The binder covers a mixed surface on a NUDIX domain-containing protein from Antarcticirhabdus aurantiaca: several β-strands, with helices and loops beside them. Hydrophobic side chains lie among charged and polar ones, and one strand offers backbone groups for hydrogen bonding. All structures and outcomes here are a model's predictions, plausible but untested by experiment.

Target: MTPRLIGVGCGLILRRGRDVLLVRRRKPAEAGHWSLVGGKIDFMEDAQSAVSRECREEVGVEPHGLRLLSVSEQRLAAEDQHWISLIYLAESFSGEPALLEPEKHAELGWFDPASAPAPLALGAAHGLDMLRAFPGA

Starting binder: MSKADELLEQIEKALISILKDGEYDAESFNELKSLLEQFVEAYNELSSEYEASVEFESDDDVVDITVSFTRKEDNTNVAWKITLYKKEDLQ

Computed backbone of the complex, before any changes:
């Protein structure tokens, strides 16, 4: 079955030292998987604005200095979903992360990418691998 | 900001423009292609640990873009993978 529309989404890597922030998904697709903060880019919404909005909504912090780290394509045939997601790295952020959407996320945590929790959502796994290629970013 | 970082900003804009339109044409593809090629070159001037490359594979309706980052020490690889759909020329 060919997807009728490709979704455009975003993901965000927040760093504290060597650790990155991950959130655990409650709902499909990828329920139970550790994921990046992120979501759909809304109609007529600038991509970096979408990243900042999702970050504020999901974990209550404001990211600064957003840089495109990677582009991830996700084909989830079982859910009939096809996404292209822009993954950003923030240079810094303001505030203290908190779990603000508990209906969507079961928990949050800071993890060293070298010992990331399992299972990882596809976008998170990809983003963490890309982060190794851009260590000074 | 590095030259690679500046090119990433331009790539972001070019890619989003295509994705919002849903399809690419020759002008938008040529712009993105040029930016990706320049980015790979700038990245390779910057990174001592990884080597980047970009490949474009097209058929009648789509182009598949792979931007690969290969660690020189052990050849492990990570890549951006993007499929874009070609805009039809029909009236």
């Amino acid at each position: 079955m060919t997807p009728r529309l490709i979704g455009v989404g975003c993901g965000l890597i927040l760093r504290r030292g060597r650790d990155v922030l991950l959130v655990r998904r409650r709902k499909p697709a990828e329920a139970g998987h550790w994921s990046l903060v992120g979501g759909k880019i809304d109609f007529m919404e600038d991509a970096q604005s979408a990243v900042s909005r999702e970050c504020r909504e999901e974990v209550g912090v404001e990211p600064h200095g957003l840089r495109l780290l990677s582009v991830s394509e996700q084909r989830l045939a079982a859910e009939d979903q096809h996404w292209i997601s822009l993954i950003y790295l923030a240079e810094s952020f303001s505030g203290e992360p908190a779990l603000l959407e508990p209906e969507k996320h079961a928990e949050l945590g800071w993890f060293d990418p070298a010992s990331a929790p399992a299972p990882l959502a596809l976008g998170a796994a990809h983003g963490l691998d890309m982060l190794r290629a851009f260590p000074g970013a | 900001m590095s030259k690679a970082d500046e090119l990433l900003e331009q790539i972001e804009k070019a890619l989003i423009s295509i994705l919002k339109d849903g399809e690419y044409d020759a002008e938008s593809f040529n712009e993105l292609k040029s930016l990706l090629e320049q980015f790979v070159e700038a990245y390779n001037e910057l990174s001592s640990e990884y080597e980047a490359s970009v490949e474009f594979e097209s058929d009648d309706d789509v182009v598949d873009i792979t931007v690969s980052f290969t660690r020189k020490e052990d050849n492990t690889n990570v890549a951006w993978k993007i499929t874009l759909y070609k805009k039809e020329d029909l009236q």

The binder has two helices and three strands. Each candidate makes several replacements in the baseline, the best design so far, so one replacement can seldom be credited or blamed alone.

The first candidate combines E12L and F69Y. In the binder's first helix, E12 hydrogen-bonds to target Q48 and Y88 and lies against L68; F69, on the second strand, rests on target M130. Predicted affinity decreases sharply, and the model finds no reliable placement. Leucine cannot make glutamate's hydrogen bonds, which may contribute.

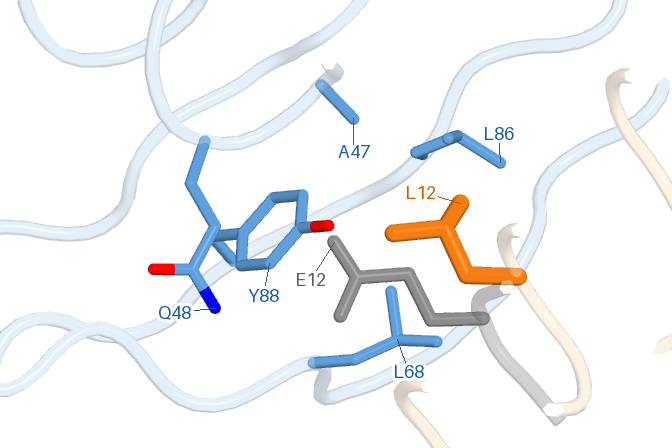
E12L near target Q48, L68 and Y88, with the old side chain gray, the new one orange and target residues blue. Each close-up shows one of several predicted models, with close polar atoms joined by dashes; the text follows the consensus of the predictions, so the two can differ.

L8F, L15I and K20T all alter the first helix, where L8 grazes target L68, L15 meets target V71, and K20 hydrogen-bonds to the target backbone at E45. This candidate ranks far worse. Its position on the target is uncertain, so contacts cannot identify the cause.

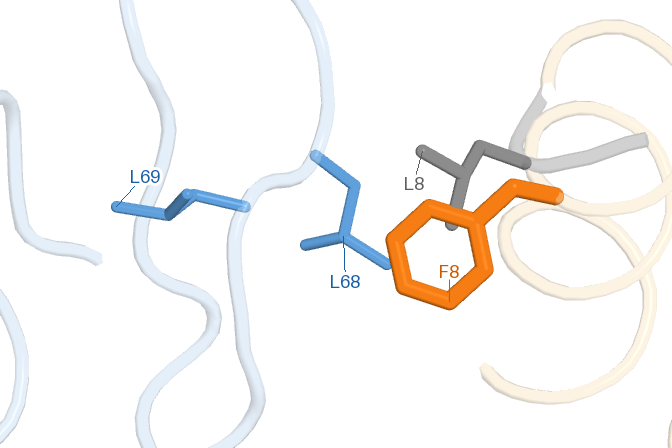
L8F beside target L68 and L69.

L15K and K20E change two of the same positions, while Y50R replaces a first-strand ring lying on target R132 and A133. By the model, binding is much less likely, and no dependable complex emerges. Putting charge against target V71 and arginine beside target R132 could both be costly.

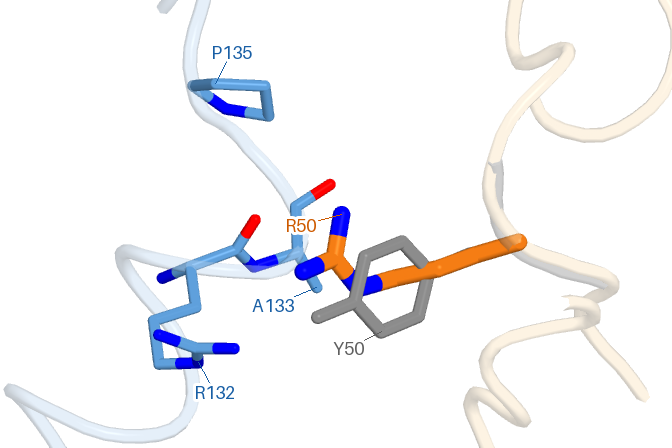
Y50R near target R132 and A133, with the variant overlaid on the earlier design's pose.

Next come E9D and D64R, at positions without lasting target contact, and Y85Q, where the third strand leans on target I6. The candidate ranks better and becomes the baseline. D9 makes no stable contact, R64 approaches the similarly charged target R75, and Q85 only brushes target I6. These contacts do not explain the gain.

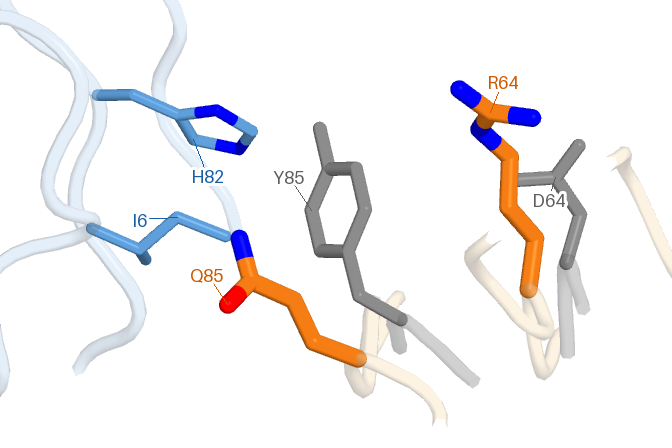
Y85Q and D64R, with target I6 and H82.

D21Y changes a first-helix residue with no regular partner, and T83I removes a third-strand hydrogen bond to target E73. The modelled interaction gets stronger, and both are kept. I83 packs against target I6, E73 and I84, while Y21 skims target M44. Binder K81 also gains a backbone hydrogen bond to target E73. Isoleucine favors strands and may seat this one more snugly.

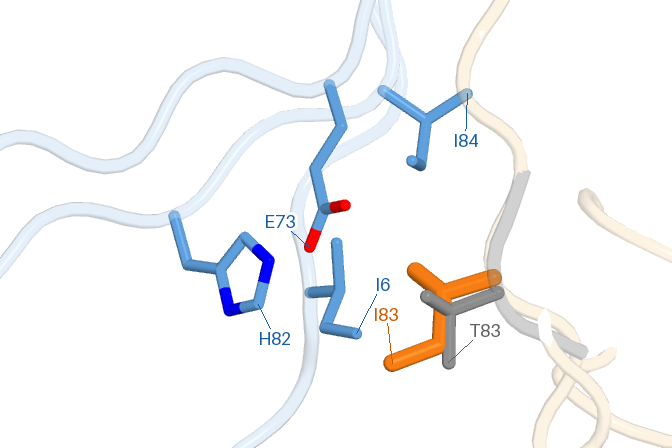
T83I among target I6, E73 and I84.

Another candidate carries L8I, V78L and I83F. L8 lightly touches target L68 and F134, V78 sits on target D129 and M130, and I83 has the three partners just described. Predicted affinity decreases. I8 packs more closely and L78 keeps the same neighbors, but F83 retains only target I6, and the backbone bond to target E73 disappears. The ring may fit this site poorly.

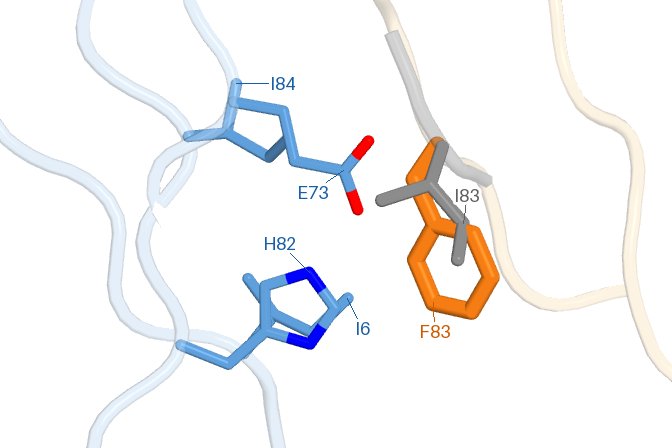
I83F with target I6, E73 and I84.

S58E changes a first-strand position without sustained contact; K81D changes a residue whose backbone pairs with target V71 and E73. The pair is predicted to be damaging. E58 still has no partner, and the backbone bonds survive, but D81 brings negative charge against target E73. Repulsion is a likely explanation.

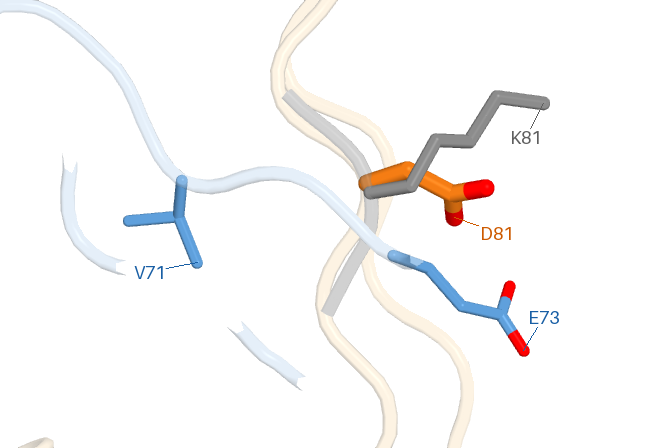
K81D opposite target V71 and E73.

L19Q replaces a first-helix leucine resting on target V8 and I84, and K20V replaces a lysine that has no consistent contact in this baseline. The modelled interaction weakens. V20 reaches target I41, but Q19 hardly meets the leucine's partners, and the backbone bond to target E73 goes. Glutamine probably covers this hydrophobic patch less well.

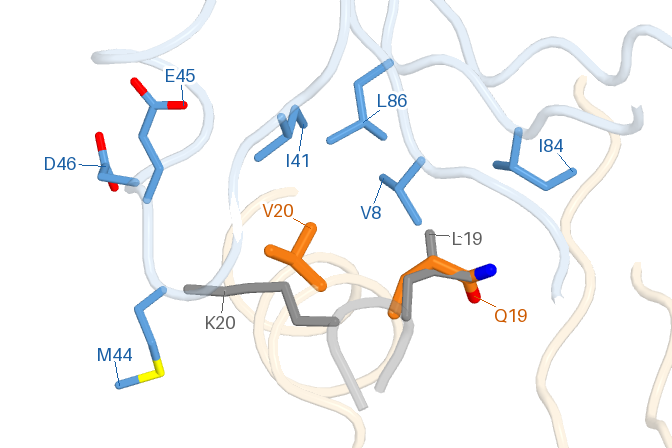
K20V and L19Q, with target V8, I41 and I84.

Now consider D5S, Y21Q and W80M. D5 forms a salt bridge with target R67, and Y21 grazes target M44. W80, on the third strand, hydrogen-bonds to the target backbone at L69 and covers L69 to V71 and M130. The model finds this candidate more likely to bind, making it the baseline. S5 makes only light contacts, Q21 none that last, and M80 packs on target S70. Elsewhere, binder M1, A4 and L8 gain packing on target R67, F134 and L69, respectively. Smaller side chains may let the helix settle closer.

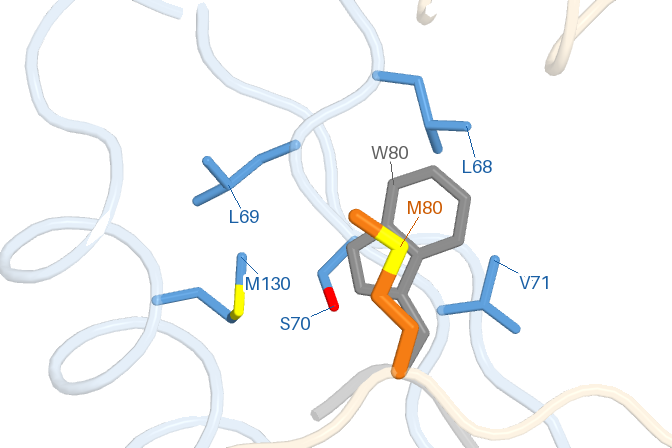
W80M beside target L69, S70, V71 and M130.

E12L returns with F69L, again removing hydrogen bonds to target Q48 and Y88 and altering the contact with target M130. The result ranks far worse, without a trustworthy docked structure. Losing the glutamate is a plausible cause, though position 69 changes in both E12L candidates.

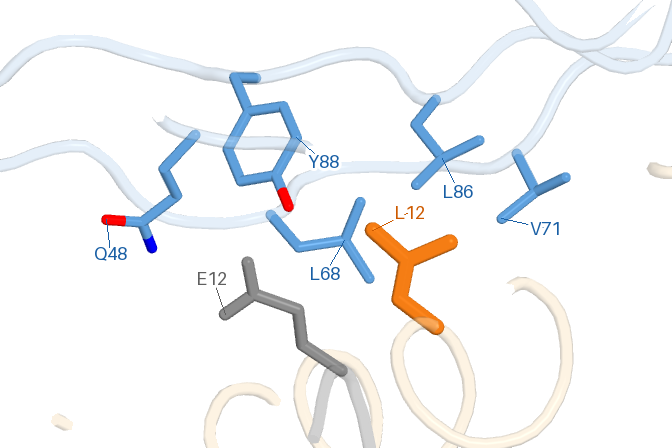
E12L near target Q48, L68 and Y88.

L19Y and T76I, at positions now lacking persistent contacts, accompany K81D, where the backbone bonds to target V71. Predicted affinity falls. Y19 just reaches target I84, third-strand I76 finds no partner, and D81 again presses against target E73, supporting the idea of repulsion.

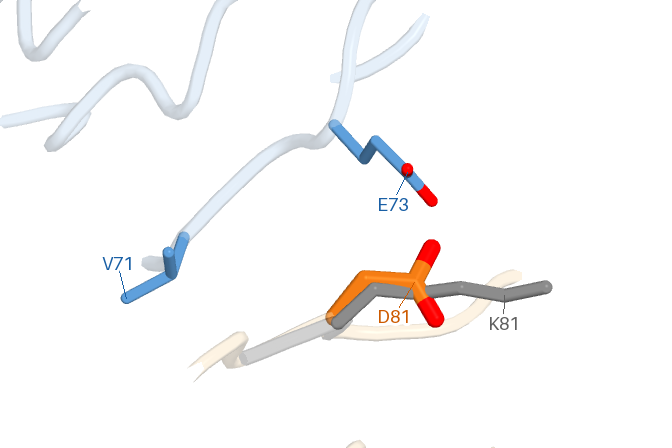
K81D alongside target V71 and E73.

M1W, M80P and I82V replace residues packed on target R67, S70 and V71, respectively. The combination is predicted to be severely damaging, and the model cannot place the binder with confidence. Proline lacks a backbone NH and may distort the strand that pairs with the target.

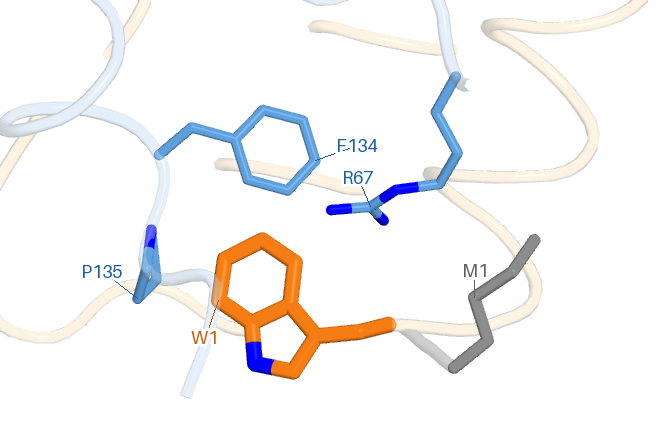
M1W near target R67 and F134.

The next set is E12A, K20R and I82V. E12 bonds to target Q48 and Y88, K20 brushes target D46, and I82 rests on target V71. The modelled interaction gets much weaker. V82 keeps its partner and R20 touches the target lightly, but A12 merely grazes target L68. A salt bridge between binder D9 and target R67 is lost too, as is the backbone bond to target V71. E12 may anchor the wider interface.

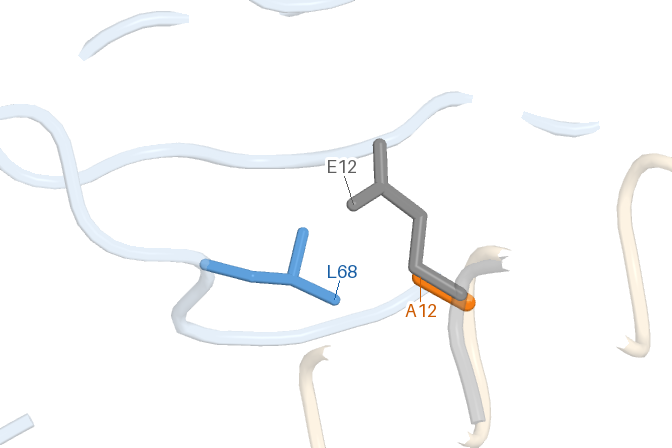
E12A beside target L68, with the old binder overlaid on the new pose.

I16N, L19Y and Q21Y lie along the first helix, where I16 packs on target A47 and L86 and the other two lack firm contacts. Predicted affinity increases, and all three enter the baseline. N16 hydrogen-bonds to target D46 and the backbone of A47, Y19 covers target V8 and L86, and Y21 packs on target M44. These gains seem to outweigh the loss of E12's bond to target Q48. L19Y earlier appeared in a lower-ranked candidate, so its companions evidently matter.

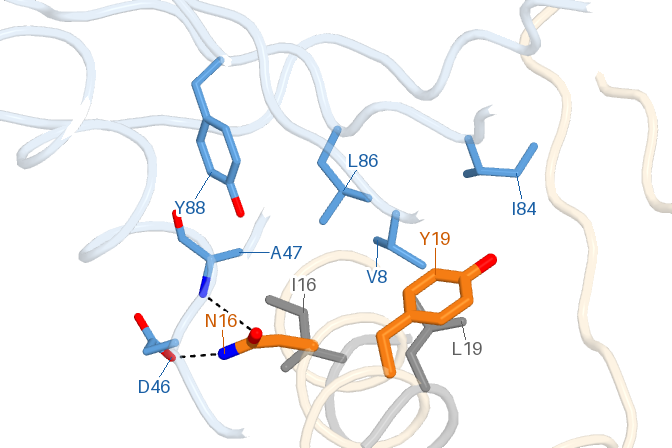
I16N and L19Y, with target V8, D46, A47 and L86.

L8F, K20R and A79M follow. L8 nestles against target L68, L69 and F134, K20 lies on target M44 and D46, and third-strand A79 skims target V71 and H126. The candidate ranks much worse. F8 keeps the same partners, R20 bonds to the target backbone at M44, and M79 grazes target H126. However, binder A4 and Y43 lose packing on target F134 and A133, respectively, perhaps because the larger ring wedges the surfaces apart.

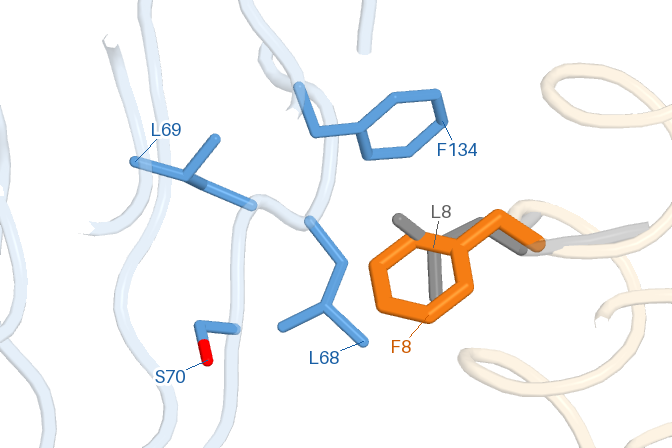
L8F among target L68, L69 and F134.

S5D and M80W restore two starting residues. S5 makes backbone-mediated hydrogen bonds with target R67 and G136, while M80 lies on target S70 and V71. Binding becomes less likely, by the model. D5 regains its salt bridge and W80 its bond to target L69, but the packing gained earlier by binder M1, A4 and L8 vanishes. This reversal supports serine and methionine as a pair, without separating their contributions.

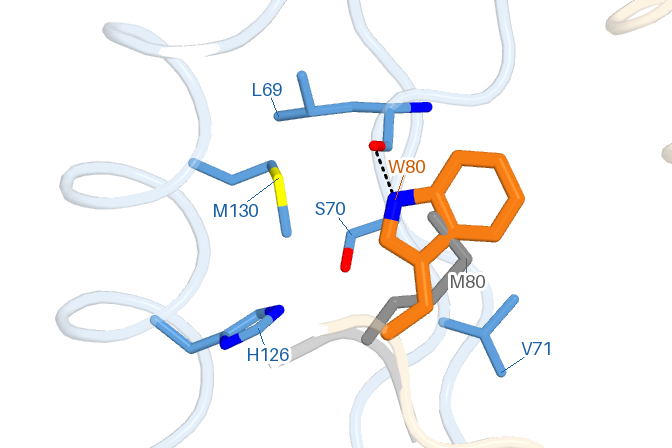
M80W near target L69, S70 and M130.

The best design is the candidate that introduces I16N, L19Y and Q21Y. It also carries D5S, E9D, D64R, W80M, T83I and Y85Q, ranks far better than the start, and has a confidently predicted interface.

Final binder: MSKASELLDQIEKALNSIYKYGEYDAESFNELKSLLEQFVEAYNELSSEYEASVEFESDDDVVRITVSFTRKEDNTNVAMKIILQKKEDLQ

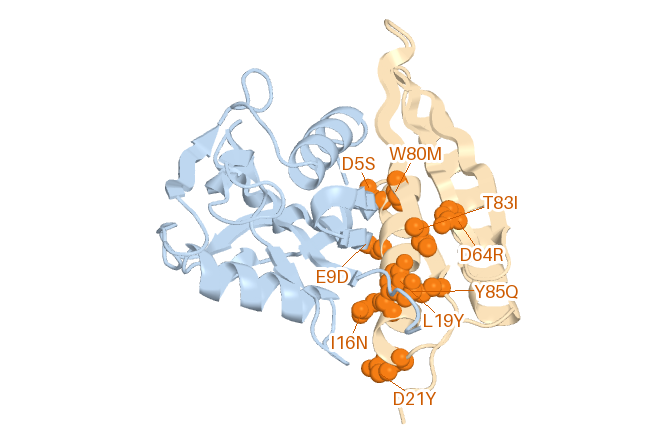
The final complex, with the target pale blue, the binder pale orange and side chains that differ from the start as orange spheres.

For this target, the predictions favor a closely fitted helix beside a strand that pairs with the target backbone. On the binder's helix, they favor glutamate at 12 for target Y88, serine at 5 and leucine at 8 near target R67 to L69, asparagine at 16 for target D46 and A47, and tyrosines at 19 and 21 over hydrophobic patches. On the strand, they favor flexible methionine at 80, lysine at 81 beside target E73, and isoleucines at 82 and 83. Binder Y43, Y50, F69 and V78 cover the target helix around M130 to A133.

Though never tested singly, the changes the predictions discourage are removing E12, placing rings at 8 or 83, and putting proline at 80 or an acid at 81.